# Side-chain changes in a nanobody designed against a MoaD/ThiS family protein

The site on this bacterial MoaD/ThiS family protein posed a problem of mixed chemistry. Across a strand, a loop and a helix, nonpolar side chains lay beside charged and amide groups, so a binder had to cover the former without depriving the latter of hydrogen bonds. All structures and effects described here are a structural model's predictions, plausible but unverified.

Target: MNVKIKLFQDYKQYHDTPEYELELPAGTTAGEIVRQLGIKGPELAYLILILKGKRVYEEYVLQDGDELVFAAPIGGG

Starting nanobody: QVQLQESGGGLVQPGGSLRLSCAASGTIASNDILGWYRQAPGKERELVASIYKNGFALYAESVEGRFTISRDNVKNTLYLQMNSLKPEDTAMYYCRDQNSKSWGQGTQVTVSS

Modelled complex:
Amino acid sequence: MNVKIKLFQDYKQYHDTPEYELELPAGTTAGEIVRQLGIKGPELAYLILILKGKRVYEEYVLQDGDELVFAAPIGGG
Amino acid sequence: QVQLQESGGGLVQPGGSLRLSCAASGTIASNDILGWYRQAPGKERELVASIYKNGFALYAESVEGRFTISRDNVKNTLYLQMNSLKPEDTAMYYCRDQNSKSWGQGTQVTVSS
Repeated sequence: MNVKIKLFQDYKQYHDTPEYELELPAGTTAGEIVRQLGIKGPELAYLILILKGKRVYEEYVLQDGDELVFAAPIGGG
Repeated sequence: QVQLQESGGGLVQPGGSLRLSCAASGTIASNDILGWYRQAPGKERELVASIYKNGFALYAESVEGRFTISRDNVKNTLYLQMNSLKPEDTAMYYCRDQNSKSWGQGTQVTVSS
């Protein structure tokens, strides 16, 4: 299956491009992508995963055509 | 571009094991994702295992716990260790870099009594 990954803010550090596609085996969860990217520490603690405007969590099973967004809460400004 | 050649297929009894090899010729980019795919007659090709440069591996539910993907960076070779083989694992197996659009000839795995 094919999924699009979008990395915002500090999460851009985990890939050469901020948006890219992955081909994944059936049954892959969003949490497996978090682990595959190696996100740990504070960046993991405040990570928000978003799919089509709704927050999803690590147990979400990815579907073909999904766009998974990695973002942090909006900083004060 | 990386050229990939599959080998190691054969005929095996249910419950048996095979180890597939995939020889790569050329430079693999730092973001290359290598994978094993299979296609049974009359079915769509499916990704059964993938491995990232940092060694992280993903498996399809249908093979998790029975198959192990690995790579040897010195020999530039991708492997698939297949244990506890079932008749439904019968397929042509292919290795591929996800950045490449080409497919090799594959190696046939047949699991039958």

Numbering runs sequentially along each chain rather than by an antibody scheme, and residues are the binder's unless marked as the target's. Initially, framework Tyr37 and CDR3 Arg96 and Gln98 converged on target Glu23, while framework Leu47 lay along target residues 23–25. CDR2 reached the target's loop and helix, and Glu61 made a backbone hydrogen bond with target Ala26. Each candidate was built from and compared with the best design so far, called the reference.

## 1. Asn31→Lys and Ile33→Phe

In CDR1, Asn31 grazed target Asp16 and Ile33 grazed target Leu22. The mutations were predicted to weaken binding. Phe33 packed against target Tyr20, Leu22 and Gln36, but Lys31 found no stable partner, and binder Asp32 came close to target Asp16. Repulsion between these acids may have outweighed the added packing.

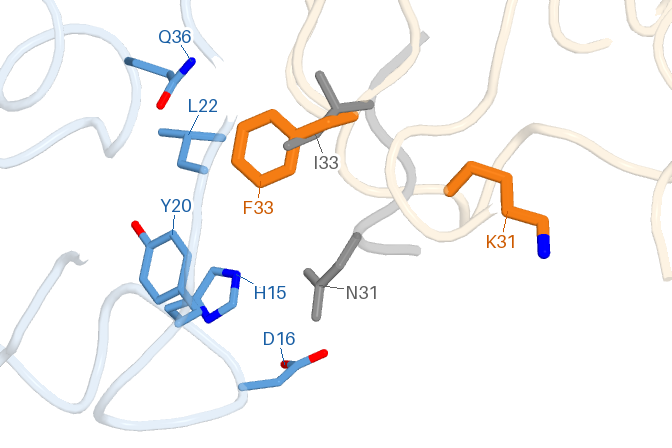
Ile33→Phe and Asn31→Lys near target Asp16, Tyr20, Leu22 and Gln36, with old side chains gray, new ones orange and target residues blue. Dashes in these pictures mark polar contacts in a single prediction; the text counts only contacts that most of the models share.

## 2. Phe56→Glu and Leu58→Glu

In CDR2, Phe56 rested on target Arg35 and Gln36, and Leu58 on target Pro25, Thr28 and Glu32. Against the reference, this candidate's predicted binding was far inferior. The model could not place it reliably. Replacing nonpolar packing surfaces with carboxylates, which are costly to remove from water, was a likely cause.

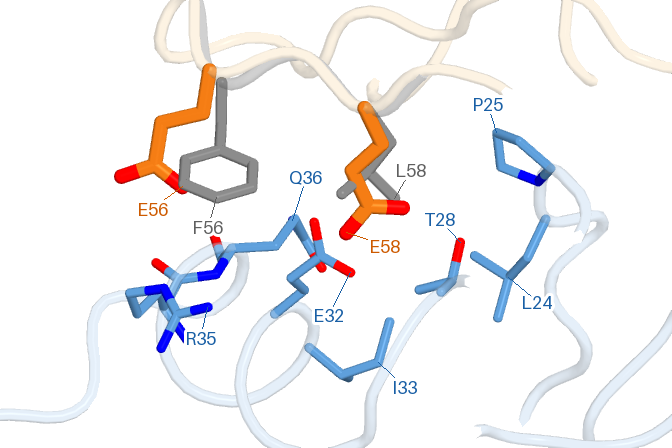
Leu58→Glu and Phe56→Glu overlaid on the reference pose, near target Pro25, Glu32 and Arg35.

## 3. Tyr52→Ser and Phe56→Pro

Both original CDR2 rings contacted target Gln36, and Phe56 also covered target Arg35. The computed verdict was strongly detrimental. Ser52 touched target Gln36 and hydrogen-bonded to its backbone, Pro56 met only target Arg35, and Leu58 gained contact with target Gln36. However, the hydrogen bonds from Asn54 to the target Gln36 backbone and from Glu61 to target Ala26 disappeared, suggesting that the smaller residues seated the loop poorly.

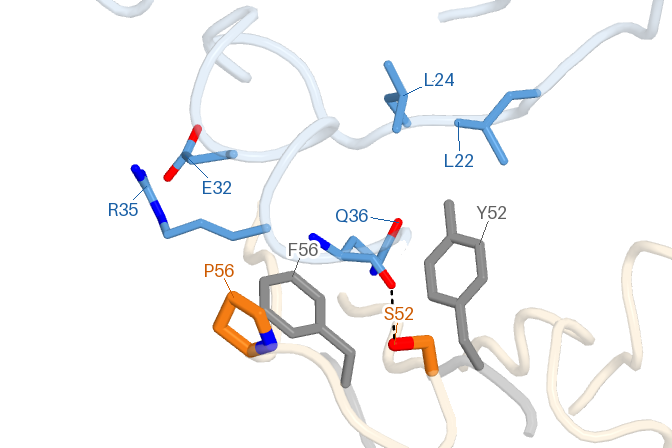
Phe56→Pro and Tyr52→Ser beside target Arg35 and Gln36.

## 4. Ser50→Thr and Phe56→Trp

Ser50, in CDR2, brushed target Pro25, while Phe56 lay on the target helix. The mutations greatly weakened predicted binding. No dependable binding arrangement emerged. Both added bulk, so crowding was possible at either position.

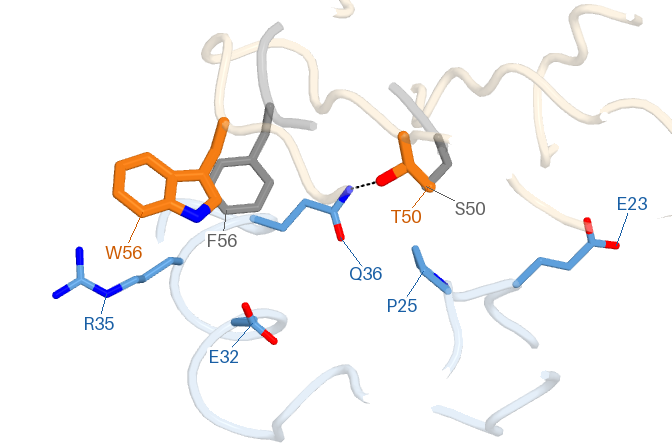
Phe56→Trp and Ser50→Thr near target Pro25, Arg35 and Gln36.

## 5. Tyr52→His and Tyr59→Phe

Tyr52 packed against target Gln36, and Tyr59, at the end of CDR2, skimmed target Pro25 and Ala26. Modelled binding was about the same as that of the reference, which was retained. Both replacements preserved these contacts, suggesting that neither hydroxyl mattered much and that another flat ring could serve at position 52.

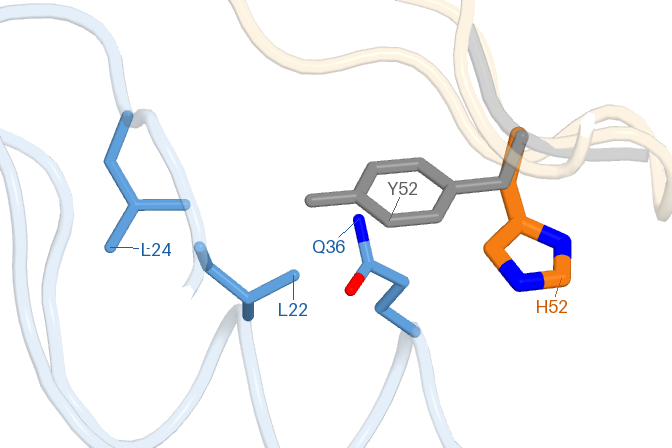
Tyr52→His beside target Leu22, Leu24 and Gln36.

## 6. Asn31→Gln and Phe56→Leu

Asn31 lay at the fringe near target Asp16, whereas Phe56 covered target Arg35 and Gln36. The pair was predicted to be highly detrimental. Gln31 and Leu56 kept the same partners, so the contacts did not explain the loss. Leucine may have been a poor substitute for a ring, which can stack on flat guanidinium and amide groups.

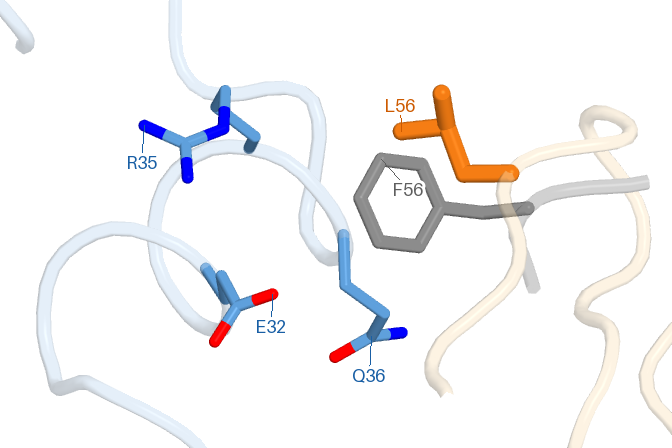
Phe56→Leu beside target Glu32, Arg35 and Gln36.

## 7. Arg96→Phe and Gln98→His

In CDR3, Arg96 formed a salt bridge with target Glu23, while Gln98 packed on that residue and hydrogen-bonded to its backbone. The mutations sharply weakened modelled binding. The candidate's position on the target was uncertain. Phenylalanine could not pair with the carboxylate, and histidine may have missed the backbone.

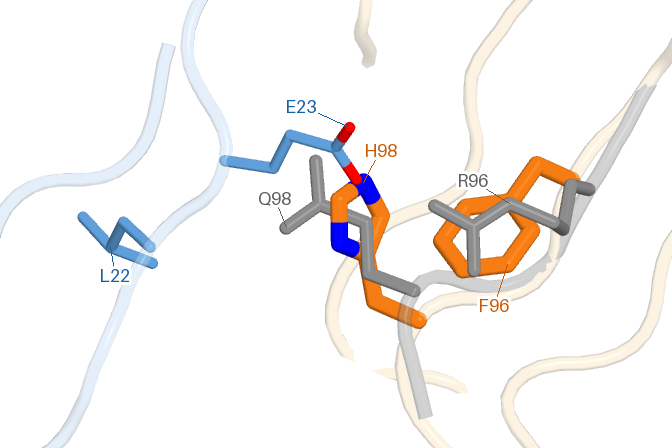
Gln98→His and Arg96→Phe superimposed on the reference pose, beside target Leu22 and Glu23.

## 8. Leu58→Thr and Gln98→Asn

Leu58 covered the patch formed by target Pro25, Thr28 and Glu32, and Gln98 reached the target Glu23 backbone. The candidate's computed binding fell far below the reference's. No reliable complex was obtained. Threonine offered less nonpolar surface and asparagine a shorter reach, and either could have been responsible.

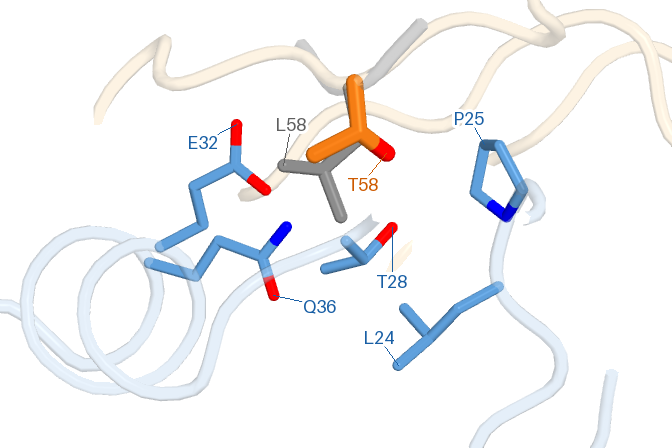
Leu58→Thr near target Pro25, Thr28 and Glu32.

## 9. Ser50→Asn and Phe56→Thr

Ser50 had only slight contact with target Pro25, and Phe56 spanned target Arg35 and Gln36. The model judged the mutations very detrimental. The binder shifted, with Asn50 hydrogen-bonding to target Gln36 and the target Glu23 backbone. Tyr52 bonded to the target Tyr14 backbone and met target Leu37, and Ile33 packed on target Leu22. These gains apparently did not offset losing the contact between position 56 and target Arg35, along with Glu61's backbone bond to target Ala26.

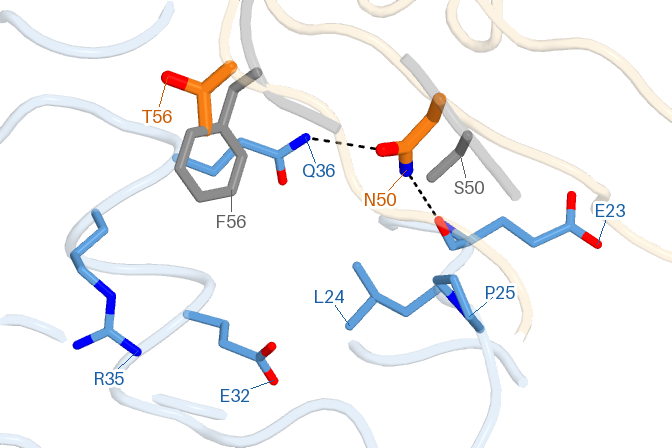
Phe56→Thr and Ser50→Asn near target Glu23, Arg35 and Gln36.

## 10. Ile33→Tyr and Leu58→Lys

Ile33 lightly touched target Leu22, and Leu58 sat against target Pro25, Thr28 and Glu32. The mutations were expected to weaken binding severely. The model gave no trustworthy placement. Although lysine might have paired with target Glu32, the patch probably favored a nonpolar group, and the bulk of Tyr33 may also have interfered.

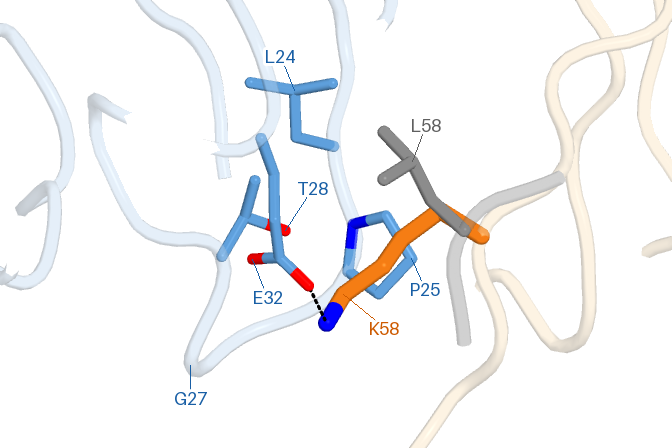
Leu58→Lys near target Pro25, Thr28 and Glu32.

## 11. Ala57→Thr and Leu58→Ile

Ala57, in CDR2, had no persistent target contact, while its neighbor Leu58 met target Pro25, Thr28 and Glu32. Set against the reference, this candidate showed superior predicted binding and replaced it. Ile58 kept the same partners, and Thr57 still had none. These β-branched residues may have steadied the binder's strand while preserving nonpolar packing, but their contributions were not separated.

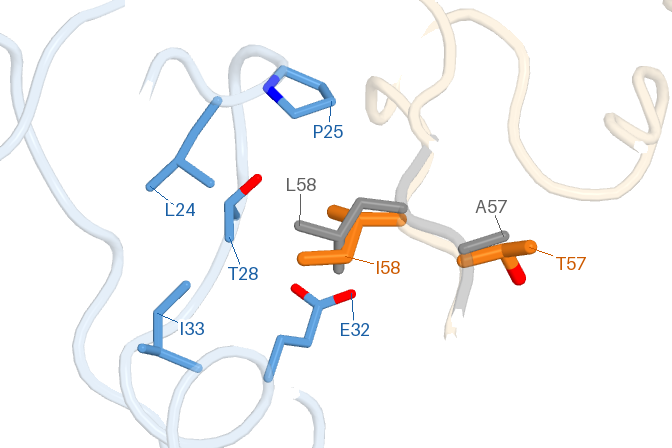
Leu58→Ile and Ala57→Thr near target Pro25, Thr28 and Glu32.

## 12. Asn54→Ala and Ile58→Arg

Asn54, in CDR2, hydrogen-bonded to the target Gln36 backbone, and Ile58 occupied the patch around target Pro25. The predicted effect was strongly detrimental. The binding orientation was unresolved. Alanine could not supply the side-chain hydrogen bond, and arginine again put a charge at position 58, so both were plausible causes.

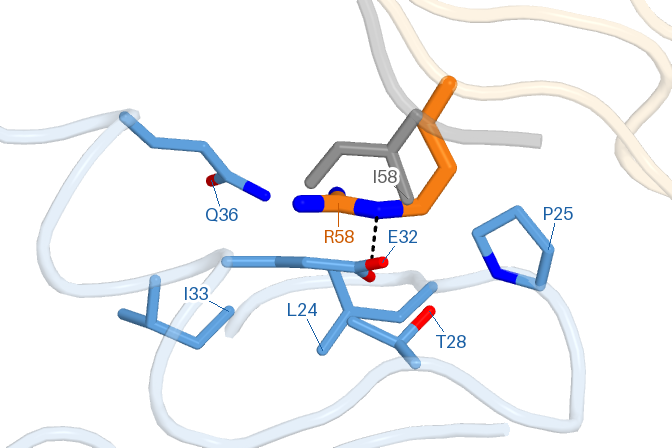
Ile58→Arg near target Pro25, Thr28 and Glu32.

## 13. Tyr52→Gln and Tyr59→Met

Tyr52 rested on target Gln36, while Tyr59 grazed target Pro25 and Ala26. The mutations weakened computed binding by a wide margin. No convincing complex was produced. Since Tyr59 was peripheral, exchanging the ring at position 52 for a flexible amide seemed the likelier cause.

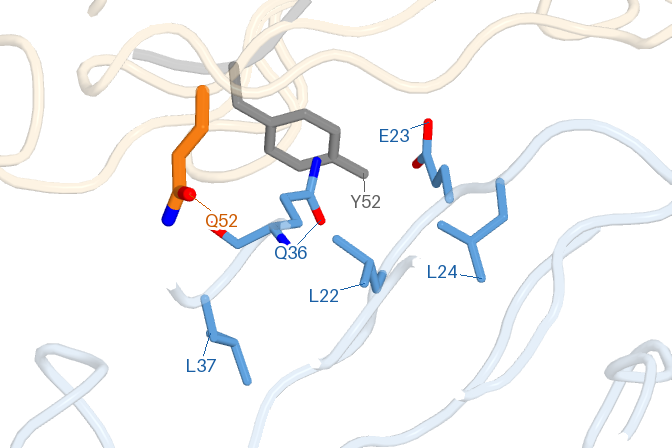
Tyr52→Gln beside target Leu22, Leu24 and Gln36.

## 14. Tyr52→Asn and Gln98→Lys

Tyr52 contacted the target helix at Gln36, and Gln98 bonded to the target strand at Glu23. Compared with the reference, modelled binding was much poorer. This candidate also lacked a reliable placement. Asparagine removed the ring, and any attraction between lysine and target Glu23 may not have replaced glutamine's backbone hydrogen bond.

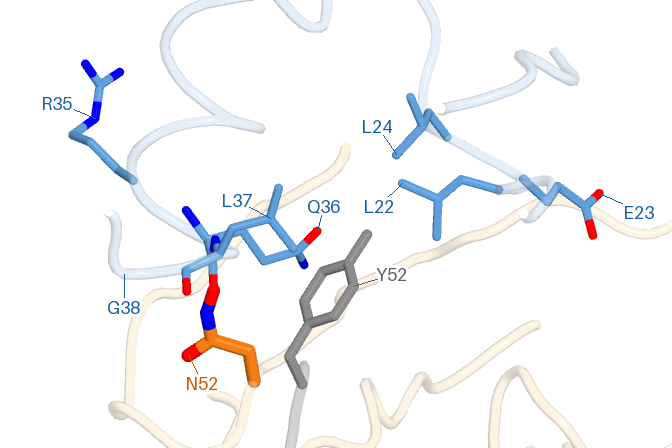
Tyr52→Asn near target Leu22, Leu24 and Gln36.

## 15. Phe56→Trp and Ile58→Thr

Phe56 covered target Arg35 and Gln36, and Ile58 covered target Pro25, Thr28 and Glu32. The computed assessment was heavily detrimental. The model could not settle on a complex. Tryptophan may have been too large, and threonine, although β-branched like isoleucine, too small and polar.

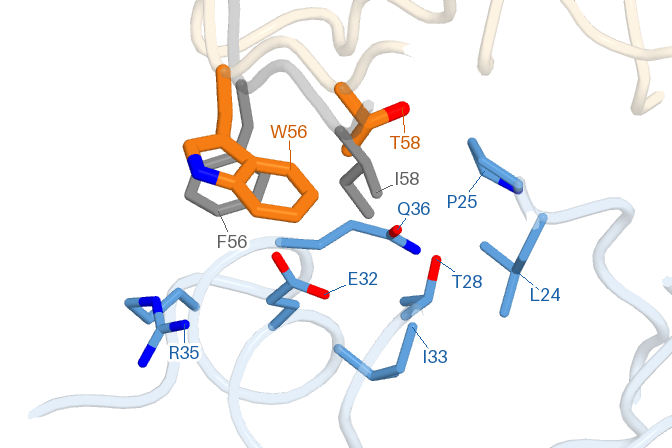
Ile58→Thr and Phe56→Trp near target Pro25, Glu32, Arg35 and Gln36.

## 16. Tyr52→Phe and Tyr59→Leu

Tyr52 lay against target Gln36, and Tyr59 brushed target Pro25 and Ala26. The mutations improved predicted binding, and the candidate became the reference. Phe52 retained the contact with target Gln36, Leu59 grazed only target Pro25, and Tyr37 gained packing on target Glu23. A wholly nonpolar ring may have suited position 52, although Leu59 could equally have helped the binder settle.

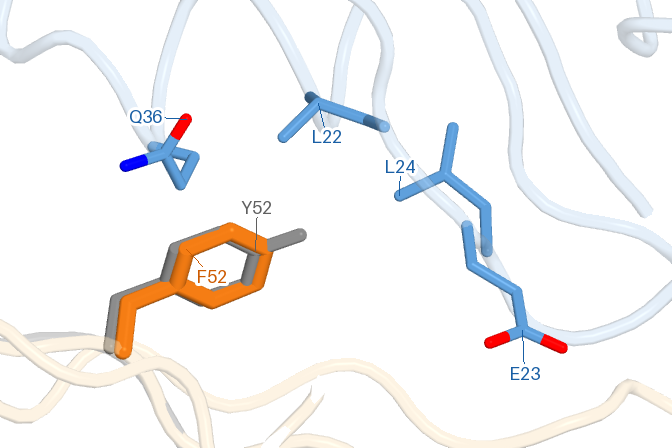
Tyr52→Phe beside target Leu22, Leu24 and Gln36.

## 17. Asn31→Ile and Ile33→Val

In the reference, Asn31 had no lasting target contact, and Ile33 skimmed target Leu22. The candidate's predicted binding was superior, and both mutations were kept. Ile31 remained without a steady partner, and Val33 still only brushed target Leu22, so the contacts left the gain unexplained.

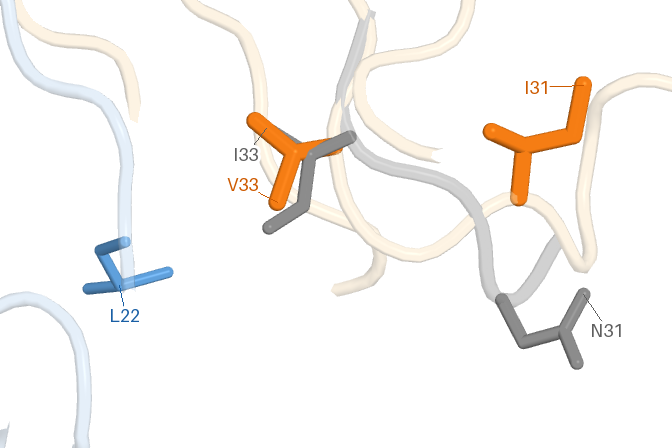
Ile33→Val and Asn31→Ile with target Leu22.

## The resulting design

Candidate 17 was the best overall, carrying Asn31→Ile, Ile33→Val, Tyr52→Phe, Ala57→Thr, Leu58→Ile and Tyr59→Leu. Its predicted binding far exceeded that of the starting nanobody, and its interface was modelled with confidence.

Final nanobody: QVQLQESGGGLVQPGGSLRLSCAASGTIASIDVLGWYRQAPGKERELVASIFKNGFTILAESVEGRFTISRDNVKNTLYLQMNSLKPEDTAMYYCRDQNSKSWGQGTQVTVSS

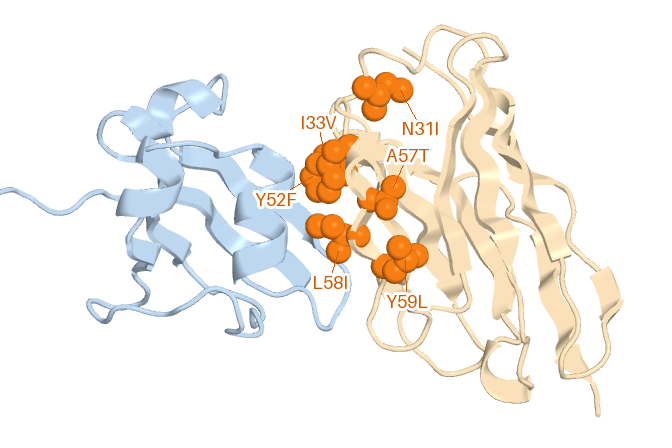
The final complex, with the target pale blue, the binder pale orange and side chains that differ from the start shown as orange spheres.

## What the predictions favored

Because mutations came in pairs, preferences at single positions were inferred. Along the target strand and loop, the final design relied on Tyr37 hydrogen-bonding to target Glu23, Gln98 bonding to that residue's backbone, Leu47 packing on target residues 23–25, and Glu61 pairing backbone to backbone with target Ala26. Arg96 was retained, although its initial salt bridge was not among the final contacts.

In CDR2, the predictions favored an aromatic ring at position 52, with phenylalanine packing on target Leu22 and Gln36, and an amide at 54 to bond with the target Gln36 backbone. They favored phenylalanine at 56, over target Arg35 and Gln36, and a branched hydrocarbon such as isoleucine at 58, against target Pro25, Thr28 and Glu32.

They disfavored charged or small polar residues at 58, nonaromatic residues at 52, large rings at 33, and every replacement tried for Phe56 or Gln98. Overall, this target appeared to prefer modest changes that preserved nonpolar packing and backbone hydrogen bonds over added bulk or charge.